# Mutating a nanobody against a DUF952 protein

A loop tyrosine, close to both a lysine and an arginine, marked the binding site on this DUF952 domain-containing protein from Palleronia marisminoris. The binder was a nanobody. Nothing was assayed, and all structures and effects on binding were predicted by a model.

Target sequence: MRIYKVFRAAEWAELERAGETAGSLDDQRDGFIHFSTKDQLGGTLAKHFQGEHGLILAAVETEGLHDRDLKWEAAANGKDYPHLYRPLSLDDVVWHHEIPREGVDTMGLGDE

Starting nanobody: EVQLVESGGGLVQAGGSLRLSCVASGITLSPNSQAWYRQPPGNERDWVATIMGRIPAAADSVKGRFTVSRDNAKNTLYLQMNSLEPEDTATYYCWDRFNRIWGQGTLVTVSS

Numbering runs sequentially along each chain rather than by an antibody scheme. Each design carried one new binder mutation and was compared with the parent sequence, the best one so far.

## Design 1: F98L

F98, in CDR3, packed against target R68, K71 and Y85, with a backbone hydrogen bond to K71. The model said F98L weakened the interface. Leucine still met K71 and Y85 but lost R68 and the hydrogen bond, perhaps because it lacked the ring's reach.

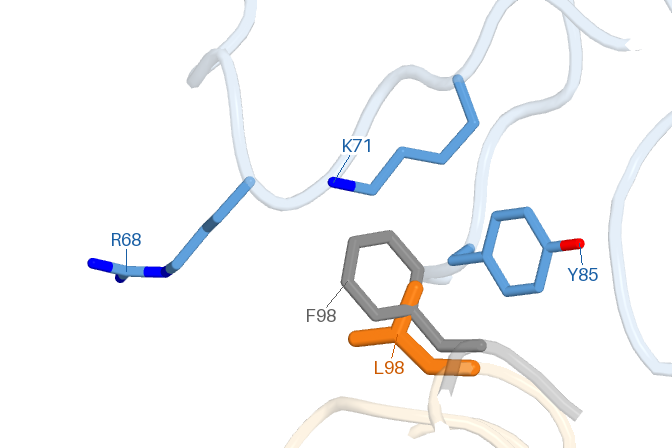
F98L with target R68, K71 and Y85, showing the old side chain in gray, the new in orange and target residues in blue. Throughout, dashed lines are the polar contacts of just the one model drawn; only those that persist from model to model count as bonds in the text.

## Design 2: F98V

F98V put a short, branched side chain at the same contact with target R68, K71 and Y85. The computed verdict was strongly detrimental. No reliable binding pose emerged; valine was probably too small to replace the ring.

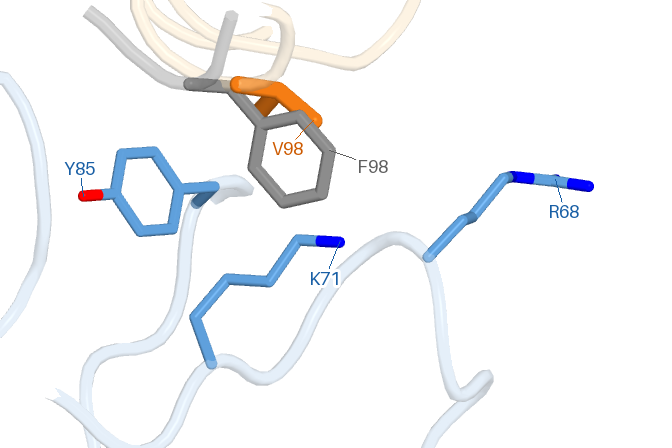
F98V beside target R68, K71 and Y85.

## Design 3: M52V

M52, in CDR2, nestled among target A22, G31, F32, I33, R86 and P87. In this binder, M52V sharply reduced predicted binding. The model could not place the variant with confidence, suggesting that this largely nonpolar pocket needed methionine's length and flexibility.

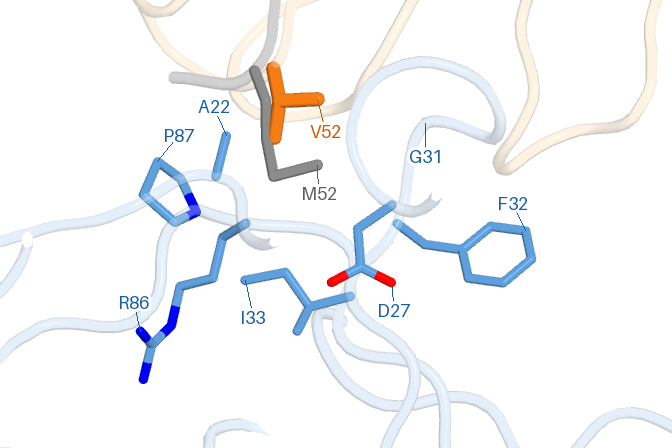
M52V among target A22, G31, F32, I33, R86 and P87.

## Design 4: F98E

F98E swapped the ring lying against target R68, K71 and Y85 for an acid. The prediction was a large regression from the parent sequence. Glutamate formed a salt bridge with K71 but lost the packing and backbone bond. Charge pairing was apparently a poor substitute for them.

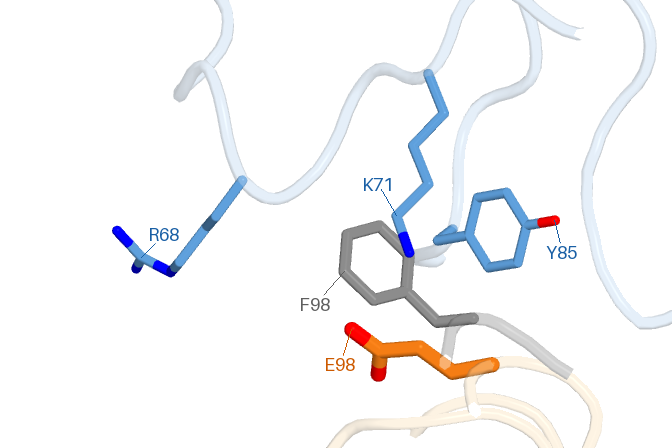
F98E near target R68, K71 and Y85.

## Design 5: G53I

G53, in CDR2, only grazed target P87. Once G53I was introduced, the nanobody became a much weaker binder in the model. Its pose was uncertain, but isoleucine may have crowded the target or strained a loop shape that glycine allowed.

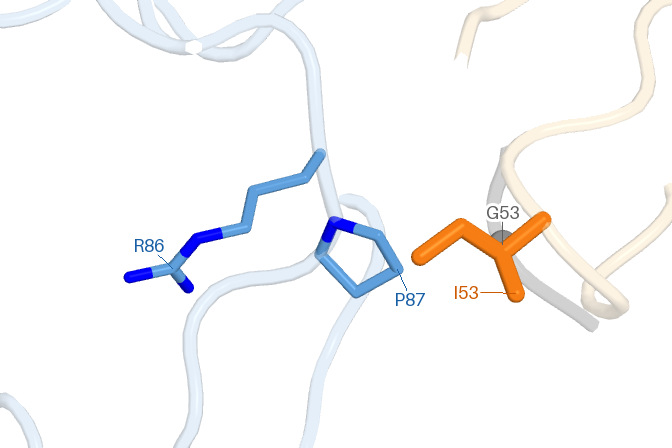
G53I beside target R86 and P87.

## Design 6: R100G

R100, in CDR3, formed a salt bridge with target E73. According to the model, R100G left the interface about as strong as before. Glycine made no lasting contact, so the bridge probably contributed little, though a new hydrogen bond from binder N32 to the target's Y85 backbone may have compensated.

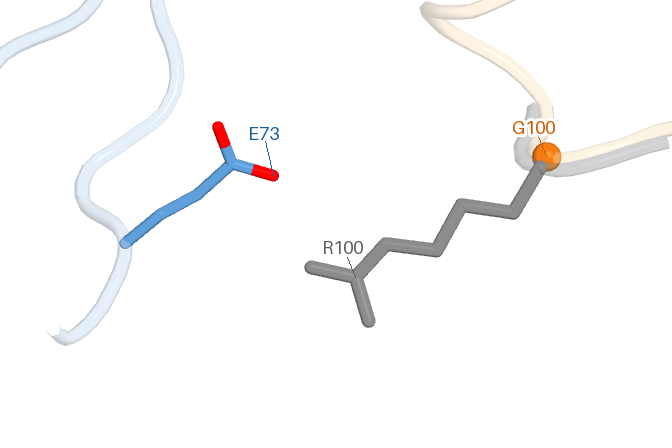
R100G and target E73.

## Design 7: F98I

F98I offered target R68, K71 and Y85 a branched hydrocarbon in place of the ring. Computation judged it detrimental. Isoleucine kept the contacts with K71 and Y85, including the backbone bond, but missed R68, as leucine had. Hydrophobicity alone seemed insufficient.

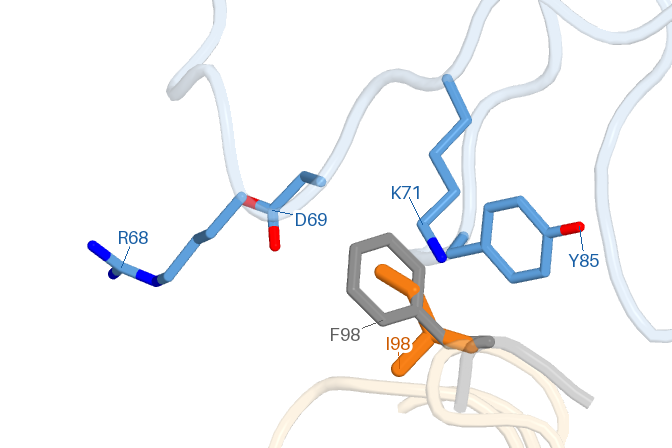
F98I with target R68, D69, K71 and Y85.

## Design 8: R100Y

R100Y replaced the partner of target E73 with an uncharged aromatic residue. The mutation did not appreciably alter predicted binding. Tyrosine found no stable contact, further evidence that the salt bridge was dispensable.

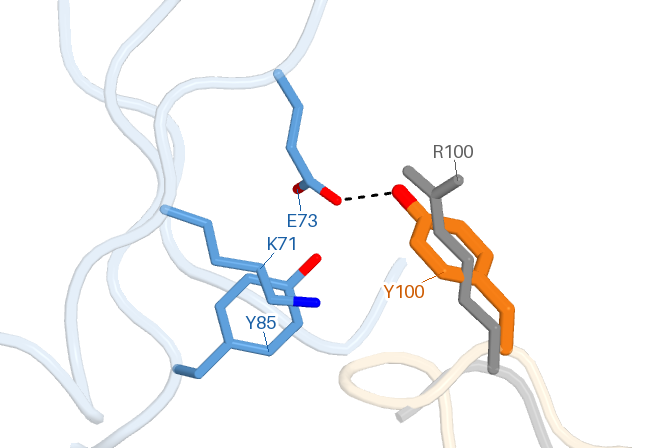
R100Y near target K71, E73 and Y85.

## Design 9: N32D

Binder N32, in CDR1, lightly brushed target R68, D69 and Y85. For N32D, the prediction was essentially no change from the parent sequence. Aspartate merely grazed Y85, probably too loosely engaged for its charge to matter.

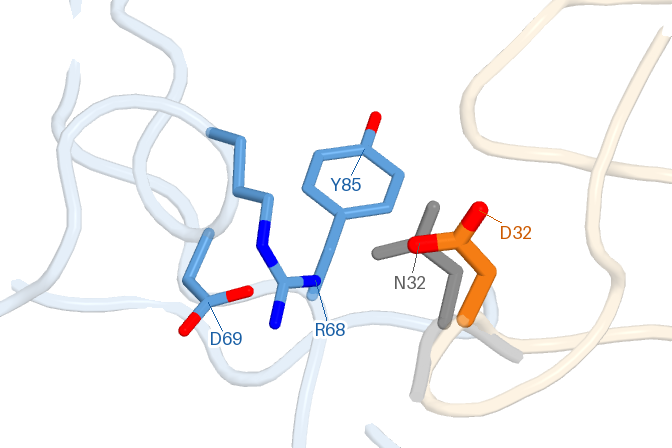
N32D near target R68, D69 and Y85.

## Design 10: F98Y

F98Y added a hydroxyl to the ring that packed against target R68, K71 and Y85. With it, the nanobody became a tighter predicted binder. Tyrosine kept every phenylalanine contact and added a hydrogen bond to the R68 backbone, the likely source of the gain. This design became the parent sequence.

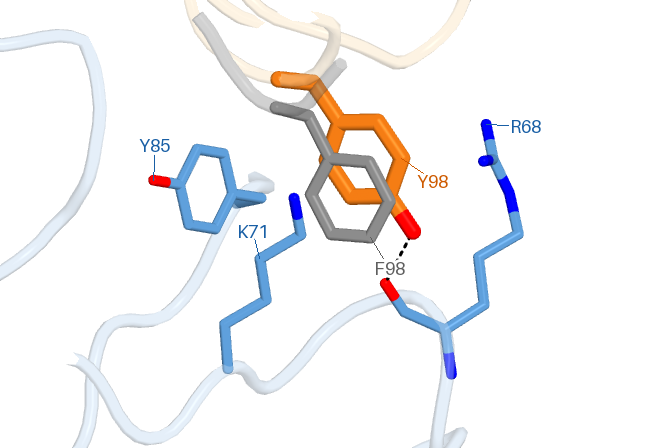
F98Y against target R68, K71 and Y85.

## Design 11: R100K

R100K kept the positive charge facing target E73 on a shorter side chain. The model reported an interface of about the same strength. Lysine scarcely reached E73, so once again losing the bridge appeared to cost little.

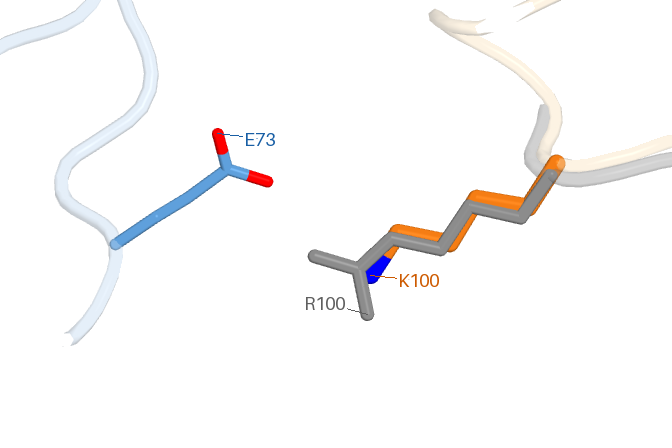
R100K beside target E73.

## Design 12: R97W

In the parent sequence, R97 of CDR3 rested against target F32. The computed verdict on R97W was beneficial, and the mutation was carried forward. Tryptophan packed on target D30 and G31 instead, while binder N32 and R100 gained hydrogen bonds to target Y85. Either the new packing or those bonds could have helped.

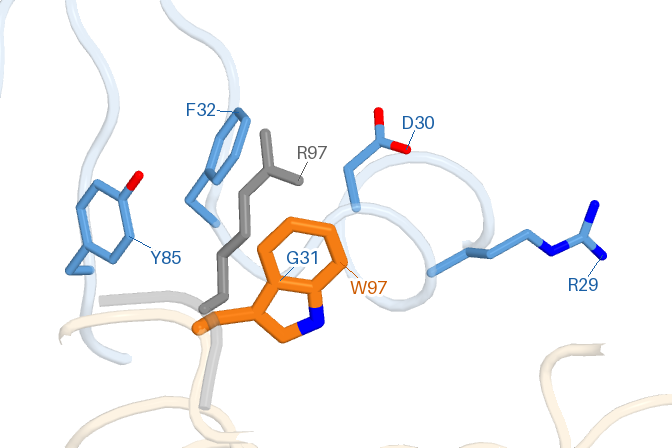
R97W with target R29, D30, G31, F32 and Y85.

## Design 13: I55V

I55, in CDR2, covered target E20, T21, A22 and P87. Here I55V greatly reduced predicted binding. Valine, just one carbon smaller, retained only A22, which suggested that spanning this patch required isoleucine's full length.

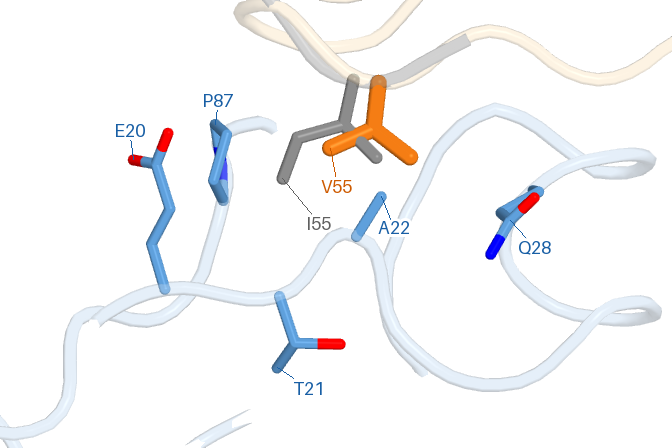
I55V with target E20, T21, A22, Q28 and P87.

## Design 14: Y98W

Y98 packed on target R68, K71 and Y85 and hydrogen-bonded to the R68 backbone and to K71. Y98W was a predicted step back from the parent sequence. Tryptophan also reached target D69 and L70 but lost the bond to R68. Broader contact apparently did not replace a well-placed hydroxyl.

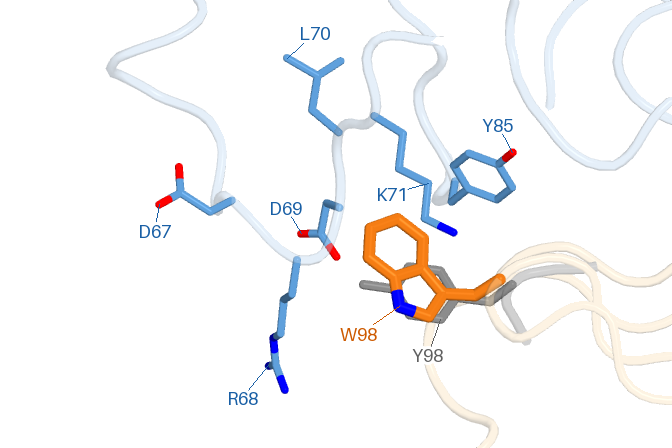
Y98W against target R68, D69, L70, K71 and Y85.

## Design 15: Y98V

Y98V removed both the ring that lay on target R68, K71 and Y85 and the hydroxyl bonded to R68. Once it was introduced, the modelled nanobody became a weaker binder. Valine touched only Y85. Binder N32 and S33 gained hydrogen bonds to the target, but these seemingly could not cover the loss.

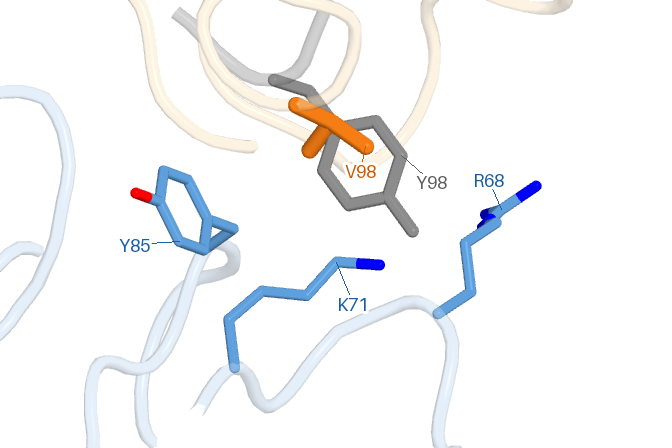
Y98V near target R68, K71 and Y85.

## Design 16: W97S

W97 lay against target D30 and G31. The model said W97S strengthened the interface, and it joined the parent sequence. Serine still packed on G31 and now hydrogen-bonded to its backbone, although binder R100 lost its bond to target Y85. Because glycine leaves its backbone accessible, a small polar partner plausibly suited it better than bulk did.

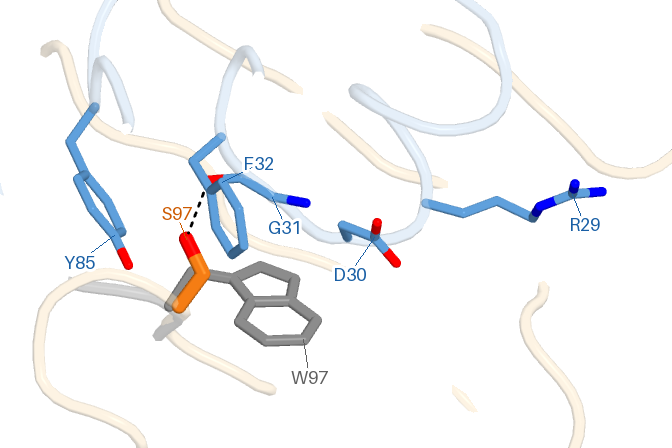
W97S with target R29, D30, G31, F32 and Y85.

## Design 17: M52Y

M52 now packed among target A22, F32, I33, R86 and P87. Computation found M52Y strongly detrimental. Tyrosine added packing on target G31 and Y85 and hydrogen bonds to the L84 and R86 backbones, yet binder P31, N32 and I55 each lost a contact. The rigid ring may have pushed its neighbours out of position.

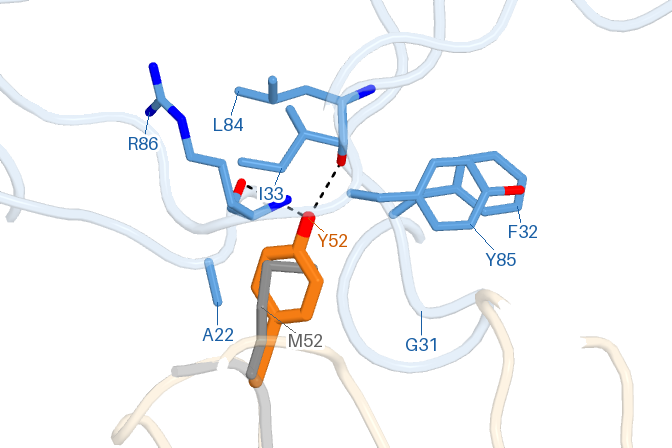
M52Y among target A22, G31, F32, I33, L84, Y85 and R86.

## Design 18: T50D

T50, in CDR2, packed on target Q28 and hydrogen-bonded to its backbone. In this binder, T50D cut predicted binding steeply. No dependable pose was found. Aspartate normally cannot donate a hydrogen bond as threonine can, and its charge may have been costly to bury.

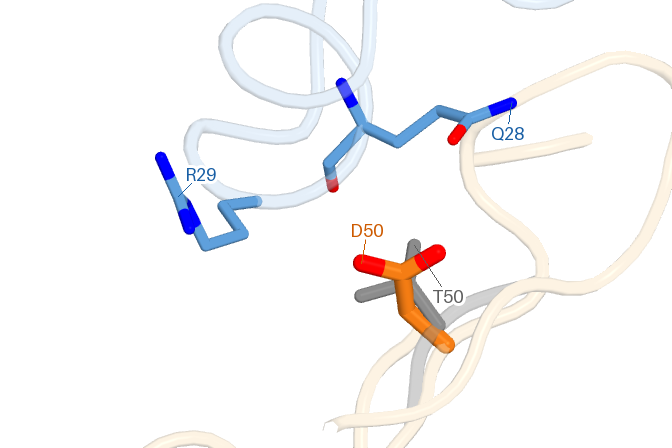
T50D laid onto the earlier design's pose, beside target Q28 and R29.

## Design 19: Y98V

Y98V, this time alongside S97, again replaced the tyrosine that engaged target R68, K71 and Y85. The model showed a regression from the parent sequence. Valine kept the backbone bond to K71 but packed only on Y85, so the missing ring and hydroxyl remained the likely cause.

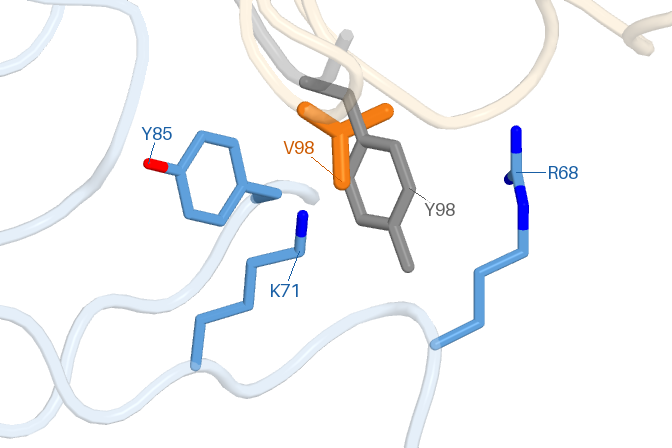
Y98V in the S97 background, with target R68, K71 and Y85.

## What this target wants from a binder

Design 16 was the best overall, differing from the start by R97S and F98Y. It was predicted to bind far better than the starting nanobody, and its interface was modelled with confidence.

Final nanobody: EVQLVESGGGLVQAGGSLRLSCVASGITLSPNSQAWYRQPPGNERDWVATIMGRIPAAADSVKGRFTVSRDNAKNTLYLQMNSLEPEDTATYYCWDSYNRIWGQGTLVTVSS

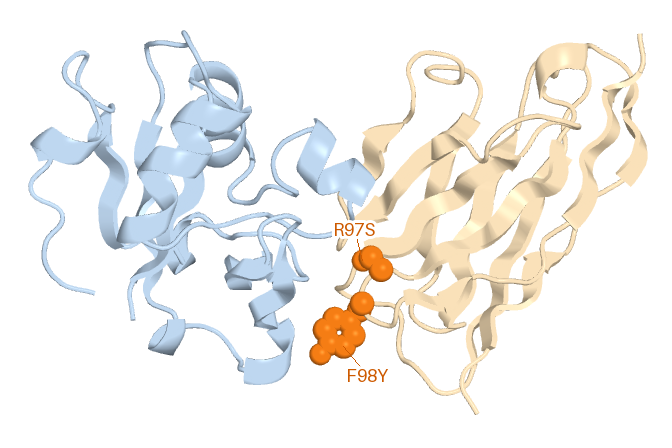
The whole final complex, with the target in pale blue, the binder in pale orange and side chains that differ from the start as orange spheres.

In CDR3, the predictions favored tyrosine at 98, with its ring against target R68, K71 and Y85 and a hydrogen bond to the R68 backbone. Aliphatic residues, glutamate and tryptophan all fared worse. At 97 they favored serine, small and able to bond to the backbone of target G31.

In CDR2, they favored keeping flexible methionine at 52 in the pocket around target F32, I33 and P87, and isoleucine at 55 across target E20 to A22. Threonine at 50, bonded to target Q28, and glycine at 53 were also preferred, though each faced only one alternative. Binder position 100 tolerated every replacement tried, and position 32 accepted aspartate.

The predictions argued against shortening 52 or 55, adding bulk at 52 or 53, and placing an acid at 50 or 98. Close fit and hydrogen bonds to the target's backbone appeared to matter more than salt bridges or simply touching more residues.